# Designing a minibinder against the ribonuclease VapC

The target is VapC from Alphaproteobacteria, a ribonuclease of a family known from bacterial toxin–antitoxin systems.

Target sequence: MFIDASAFCAVLLGEPERDLLLEQMISASHAYTSAIAVWETVRALSREADREIQQASMMVETLVDAIDAELVAIGMAEQRLAVEAFERFGKGRHPAALNMGDCFAYACARRLNVPLLFKGNDFSRTDIGVVG

Starting binder, 70 residues: RREYDRLDARETLALFEEALKEGDRIAAILAMVYYEPGEDPDEEEMSEEERAARERLLELREEYLEERAQ

The predicted pose of the binder on its target:
Amino acid sequence: MFIDASAFCAVLLGEPERDLLLEQMISASHAYTSAIAVWETVRALSREADREIQQASMMVETLVDAIDAELVAIGMAEQRLAVEAFERFGKGRHPAALNMGDCFAYACARRLNVPLLFKGNDFSRTDIGVVG
Amino acid sequence: RREYDRLDARETLALFEEALKEGDRIAAILAMVYYEPGEDPDEEEMSEEERAARERLLELREEYLEERAQ
Repeated sequence: MFIDASAFCAVLLGEPERDLLLEQMISASHAYTSAIAVWETVRALSREADREIQQASMMVETLVDAIDAELVAIGMAEQRLAVEAFERFGKGRHPAALNMGDCFAYACARRLNVPLLFKGNDFSRTDIGVVG
Repeated sequence: RREYDRLDARETLALFEEALKEGDRIAAILAMVYYEPGEDPDEEEMSEEERAARERLLELREEYLEERAQ
């Protein structure tokens, strides 16, 4: 599975879906994420939980490492898929209203041919395979 | 449901040890993620058992981070 920042945020902010999402992360045969998803999660923790950036960074990295998630590279192939995702599902263009981070999570999941783990309604309005 | 962001350091270590004993990976991961050494003044008065739990937690957290550093 590819893990979006929204799923990491649900775990680290203690949202109602925390335990379910974390169980799905540790039960995956192959867990993936990206530097963009990690960066988004660090920023969200700092903003939403009033944590220092370095503390938030340590928390996110600890979680990523504890679940044995692989960080996938983002190059031209992922960038092209993210542009296509924005054209098809982007904010202001489609009800899914994907932002930049969403488009890259979509692109990475598509390129790896794996389902996406997320929280919220945005990705459910796309053609991406979902976990669960 | 446990609220890990509201626990002090000693409470977090106790949950981490309990989680390891019970094989509760979710609880162990959450305790490890939320542990903030030096935040609780009682750390200076920790028992030998509590010090051992702290050492195990920090070693696991550090080991994970070192495996990703290149």

The site on the target is mostly helical. It combines nonpolar residues, including Leu12, Leu22, Ile26, Met59, Leu63 and Ala66, with charged ones such as Arg18, Arg51 and Asp65. The binder meets it through its second and third helices and nearby loops, including the N-terminal one.

All structures and binding effects here are computed, and none is measured. Each step edits the best design so far and is compared with it.

## Step 1: V33R+R68K

What does V33R+R68K do to affinity for the target?

Result: It lowers predicted affinity sharply, and no reliable bound structure emerges. The binder's Val33, on helix 2, normally rests against the target's Met59, Thr62 and Leu63, a mostly nonpolar patch that probably suits a long, charged arginine poorly. R68K, on helix 3, also alters a salt bridge partner of the target's Asp65.

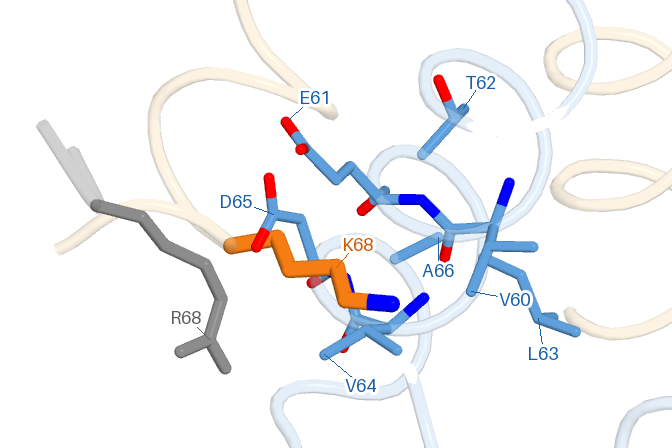
R68K overlaid on the earlier pose near the target's Val64, Asp65 and Ala66, with the old side chain gray, the new one orange and target residues blue. Dashes in these pictures mark polar contacts in a single prediction; the text goes by what most predictions agree on, which may be fewer bonds.

## Step 2: R61K+R68K

Could R61K+R68K give the binder a tighter hold on the target?

Result: No, the predicted hold stays similar, and the starting design is kept. On helix 3, Lys61 touches the target's Thr62 as arginine does. Lys68 gives up the salt bridge to the target's Asp65 but still hydrogen-bonds to its Ala69 backbone. This tolerance points to V33R as the likelier problem in step 1.

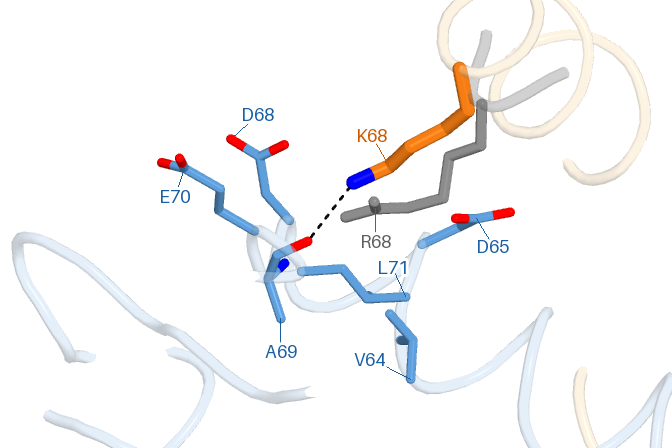
R68K beside the target's Asp65, Asp68 and Ala69.

## Step 3: R1W+I29W

Does R1W+I29W do anything to binding at all?

Result: Yes, it greatly weakens predicted binding, leaving no dependable pose. The binder's Arg1 normally hydrogen-bonds to the target's backbone at Gly14 and Glu15, while Ile29 on helix 2 leans on the target's Ala66. Tryptophan could disrupt the former or crowd the latter.

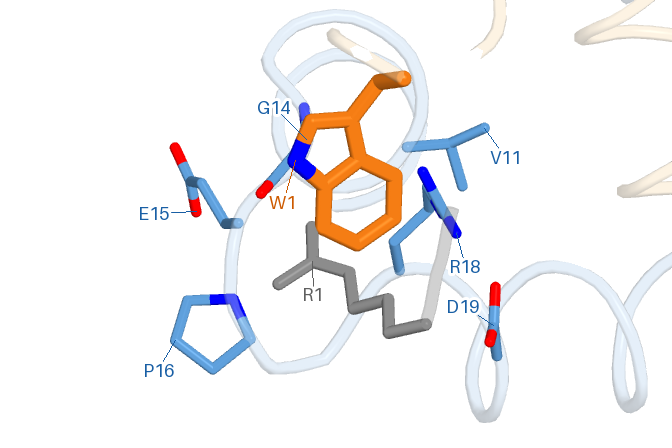
R1W overlaid on the earlier pose near the target's Gly14, Glu15 and Arg18.

## Step 4: I29W+L65P

If the I29W+L65P variant were built, would it bind better than the best design so far?

Result: Probably not; it is predicted to fall far short, with no trustworthy placement. Trp29 again brings bulk toward the target's Ala66. Proline also replaces the binder's Leu65, which touches the target's Glu61, and may distort helix 3 because it lacks a backbone hydrogen to donate.

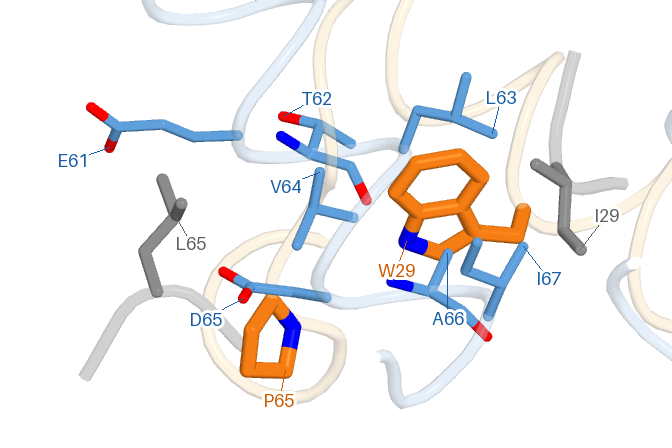
I29W+L65P overlaid on the earlier pose near the target's Glu61, Asp65 and Ala66.

## Step 5: R1K+L30V+Y34V

What happens to affinity with R1K+L30V+Y34V?

Result: Predicted affinity drops steeply, and the pose becomes uncertain. On helix 2, Leu30 normally covers the target's Arg18 and Leu22, while Tyr34 meets its Met59 and Leu12 backbone. Valines may be too short for these contacts and favor helices less. Lys1 may also fail to reproduce arginine's hydrogen bonds.

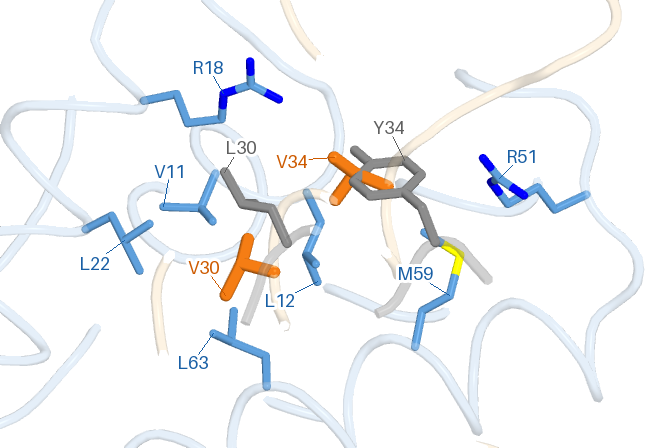
L30V+Y34V with the target's Leu12, Arg18, Leu22 and Met59.

## Step 6: F16M+E36D

Could F16M+E36D tighten the binder's grip?

Result: Yes, a tighter hold is predicted, and both edits carry forward. Position 16, on helix 1, has no stable target contact before or after. In the loop following helix 2, the shorter Asp36 loses glutamate's salt bridge to the target's Arg51 and hydrogen bond to Gln55, only grazing Gln55 and Met58.

The binder's Asp5 now pairs with Arg51 instead, Ile29 reaches the target's Leu22, and Arg25 bonds to the target's Ile26 backbone, while the binder's Arg68 loses its polar contacts. This rearrangement may explain the gain, but neither edit is tested alone.

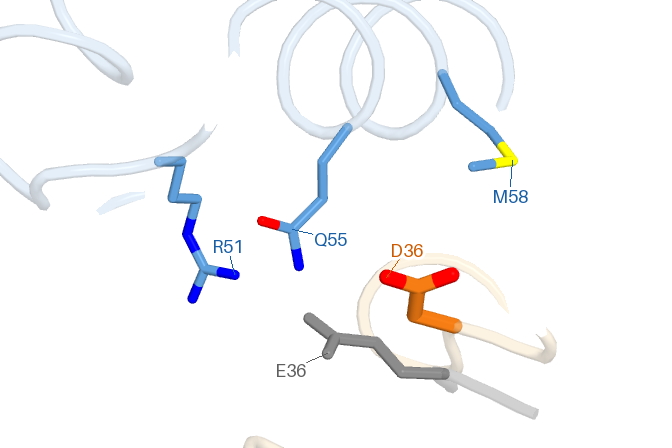
E36D with the target's Arg51, Gln55 and Met58.

## Step 7: R2T+R25Q+Y64N

Does R2T+R25Q+Y64N affect binding?

Result: Yes, modelled binding is much weaker. Thr2 loses the backbone hydrogen bond to the target's Arg18. Gln25, on helix 2, still touches the target's Ile26 but no longer bonds to it. On helix 3, Asn64 meets the target's Asp65 in place of Ala66. The binder's Asp5 also releases Arg51, so the cost may be spread across the interface.

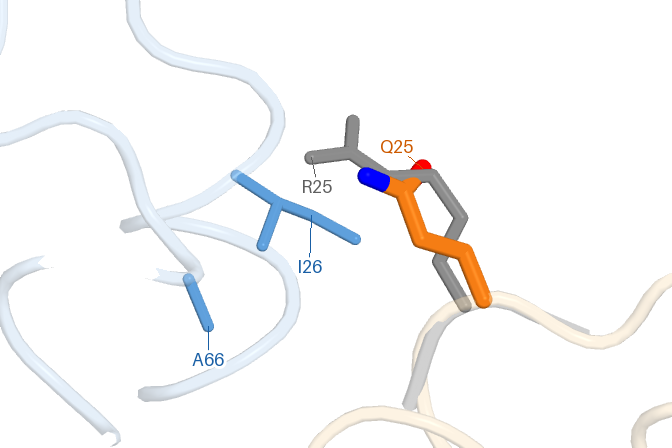
R25Q with the target's Ile26 and Ala66.

## Step 8: M32Q+Y64I

Would an M32Q+Y64I variant outperform the best design so far?

Result: Probably not; its predicted binding falls short. Position 32, on helix 2, only brushes the target's Thr62 either way, but Ile64 loses tyrosine's contact with the target's Ala66. The binder shifts, and its Arg1 leaves the Gly14–Glu15 backbone. The aromatic ring may help seat helix 3.

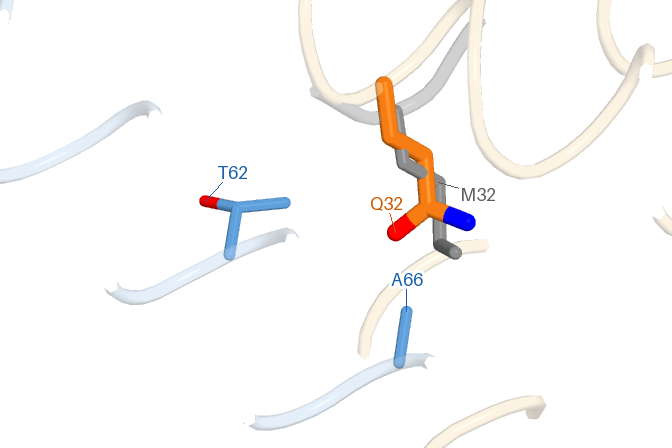
M32Q near the target's Thr62 and Ala66.

## Step 9: R2M+I29L

What does R2M+I29L do to affinity?

Result: It lowers predicted affinity. Leu29 adds the target's Ile26 and Leu63 to its contacts with Leu22 and Ala66. However, Met2 only skims the target's Arg18, the binder's Tyr4 leaves that residue, and Arg1 loses its hydrogen bonds. Extra nonpolar contact apparently fails to offset a loosened N-terminal loop.

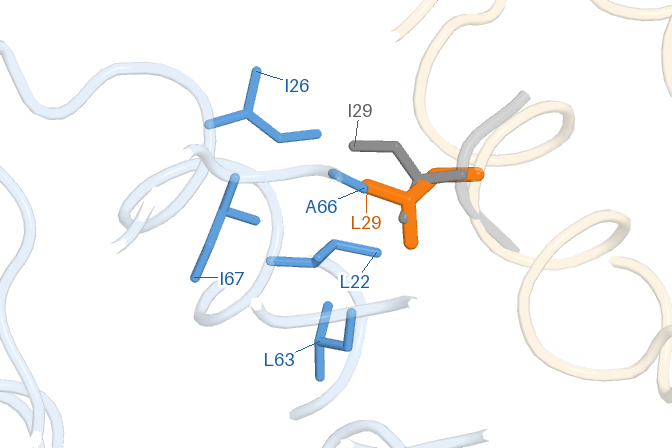
I29L among the target's Leu22, Ile26, Leu63 and Ala66.

## Step 10: R56K+R68K

Could R56K+R68K strengthen the hold on the target?

Result: No, the computed hold is about the same, and neither edit is kept. Position 56, on helix 3, makes no lasting target contact. Lys68 forms salt bridges with the target's Asp65 and Asp68, which arginine only grazes here. Such exposed pairs may add little because water competes for the charges.

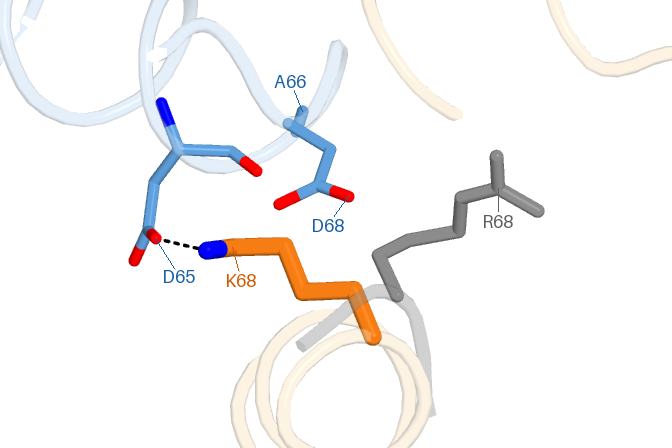
R68K with the target's Asp65, Ala66 and Asp68.

## Step 11: Y4F+D5V+I29V

Does Y4F+D5V+I29V change binding at all?

Result: Not really; it is predicted to be neutral and is set aside. The pose shifts, with Phe4 moving from the target's Arg18 to its Ala49, Arg51 and Met59. Val5 trades the Arg51 salt bridge for a backbone hydrogen bond, and Val29 keeps Leu22 and Ala66 while adding the target's Ile26. The binder's Arg1 switches to the target's Ser46–Arg47 backbone, which may compensate for its lost bonds.

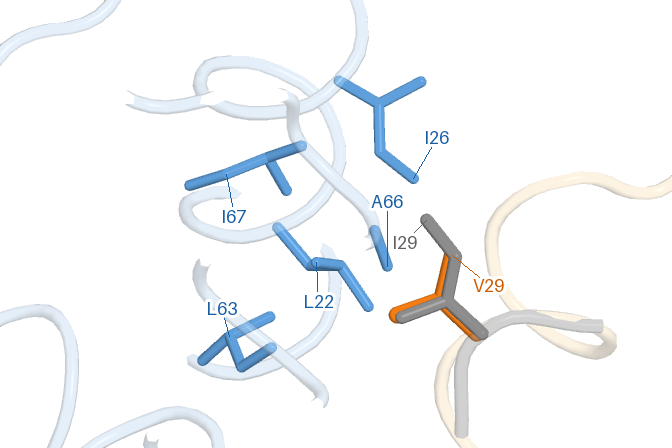
I29V among the target's Leu22, Ile26 and Ala66.

## Step 12: I29L+R61H+Y64R

If built, would I29L+R61H+Y64R beat the best design so far?

Result: Probably not; it is expected to bind far more weakly. Leu29 again broadens its nonpolar contacts. His61 exchanges a hydrogen bond to the target's Thr62 for contact with Met58, and Arg64 leaves Ala66 for Met58 and a salt bridge with Asp65. The binder moves and Arg1 loses its backbone bonds, suggesting that the new contacts come with a poorer overall fit.

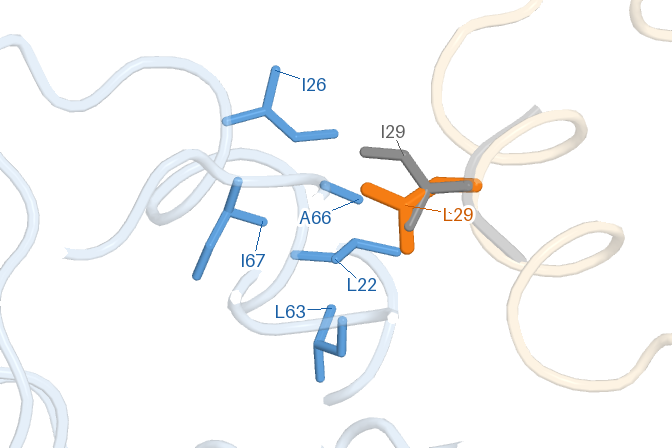
I29L with the target's Leu22, Ile26, Leu63 and Ala66.

## Step 13: R1L+I29N+Y64W

How does R1L+I29N+Y64W affect affinity?

Result: It cuts predicted affinity heavily, and no credible pose remains. Leu1 cannot make arginine's side-chain hydrogen bonds, Asn29 brings a polar group toward the target's Leu22 and Ala66, and Trp64 enlarges the ring beside Ala66. Any of these could contribute.

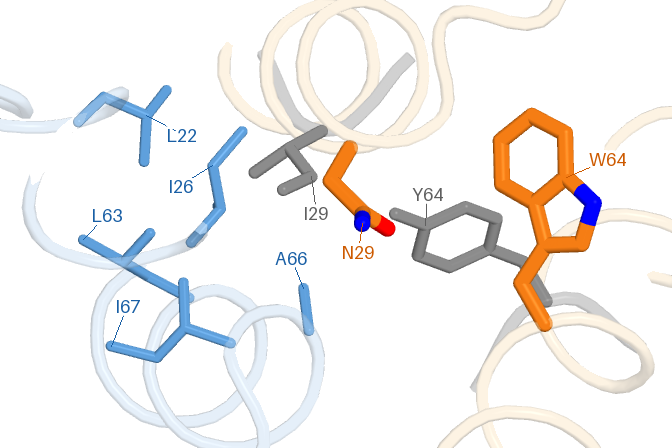
I29N+Y64W overlaid on the earlier pose near the target's Leu22, Ile26 and Ala66.

## Step 14: L30D+V33I

Could L30D+V33I make the binder hold on more firmly?

Result: No, the modelled hold is far looser. Asp30 forms a salt bridge with the target's Arg18 but gives up leucine's packing there and on Leu22. The larger Ile33 gains the target's Leu12 and loses Thr62, while the binder's Arg1 lets go of the target's backbone. A charge pair seems a poor substitute for nonpolar cover, though crowding at position 33 may also matter.

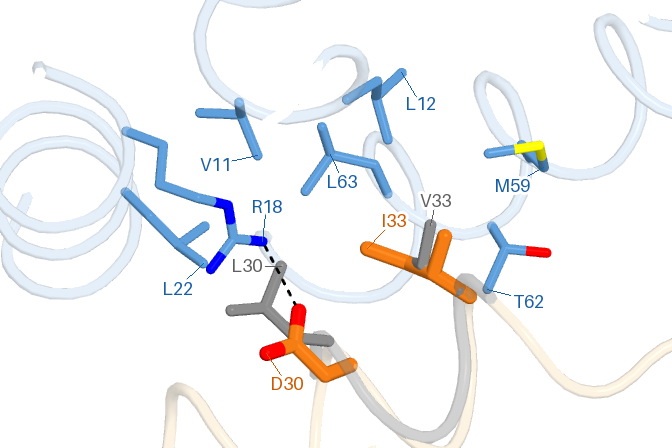
L30D+V33I with the target's Leu12, Arg18, Leu22, Met59 and Leu63.

## Step 15: D5I+I29F+V33Y

Does D5I+I29F+V33Y make any difference to binding?

Result: Yes, predicted binding weakens greatly, with no convincing pose. Ile5 removes the charge that pairs with the target's Arg51. Phe29 and Tyr33 put rings where compact side chains meet the target's Leu22, Met59, Leu63 and Ala66, plausibly pushing helix 2 away.

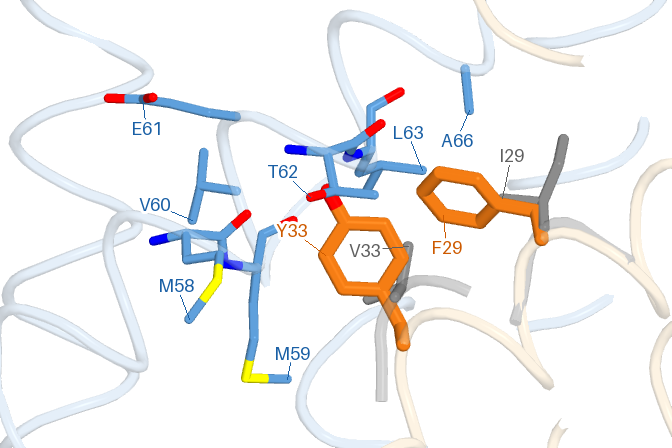
I29F+V33Y overlaid on the earlier pose near the target's Met59, Thr62, Leu63 and Ala66.

## Step 16: R10K+V33A+Y34F

Would an R10K+V33A+Y34F variant bind better than the best design so far?

Result: Most likely, yes, by a large predicted margin, and these edits are kept. Position 10, on helix 1, has no regular target contact before or after. Ala33 only lightly touches the target's Leu12, Met59 and Thr62. Phe34 loses tyrosine's hydrogen bond to the Leu12 backbone but packs against Leu12 as well as Met59. The binder's Asp5 adds a backbone hydrogen bond to the target's Arg51, although Arg25 loses its bond to the target's Ile26.

A smaller residue at position 33 may let the neighboring ring settle against the nonpolar surface, but the edits' separate contributions are unknown.

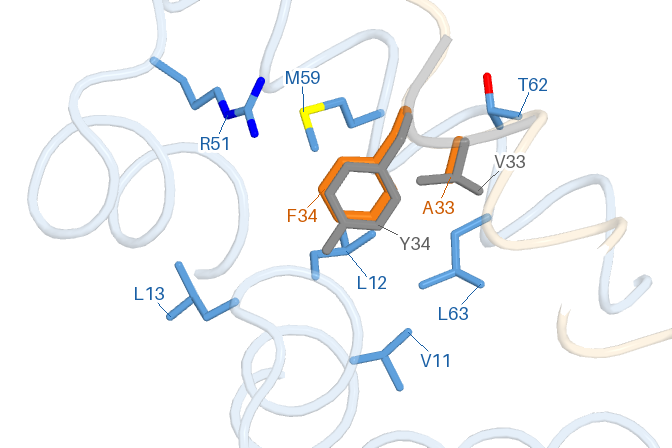
V33A+Y34F with the target's Leu12, Met59, Thr62 and Leu63.

## What does this target want from a binder?

The best design overall carries R10K+F16M+V33A+Y34F+E36D. It has a confidently modelled interface and is predicted to bind far better than the start.

Final sequence: RREYDRLDAKETLALMEEALKEGDRIAAILAMAFYDPGEDPDEEEMSEEERAARERLLELREEYLEERAQ

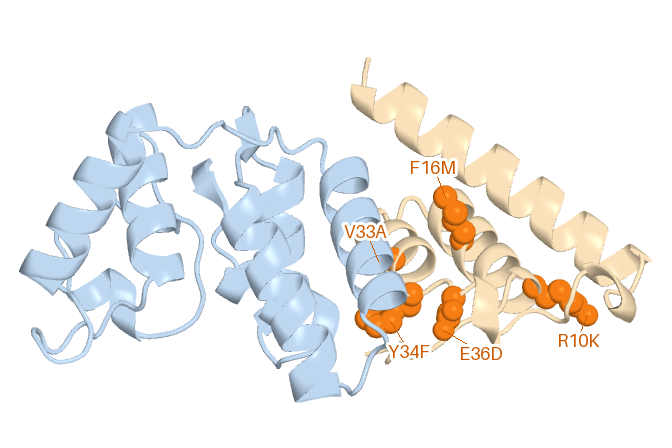
The final complex, with the target pale blue, the binder pale orange and side chains that differ from the start as orange spheres.

Because the edits come in groups, preferences at single positions are inferences. The predictions favor a closely fitted, nonpolar helix 2: Ile29 against the target's Leu22 and Ala66, Leu30 over its Arg18 and Leu22, a small residue at 33, and Phe34 against its Leu12 and Met59.

They also favor an anchored N-terminal loop, with Arg1 bonding to the target's Gly14–Glu15 backbone, Arg2 and Tyr4 meeting its Arg18, and Asp5 pairing with its Arg51. On helix 3, Tyr64 beside the target's Ala66 is worth keeping, since every variant replacing it fares worse. Arginine and lysine appear interchangeable at position 68.

The predictions argue against rings at position 29, anything larger than valine at 33, polar or charged groups in the nonpolar center, and proline within helix 3. Added salt bridges or extra packing bring no predicted gain in designs where the N-terminal loop loses its grip.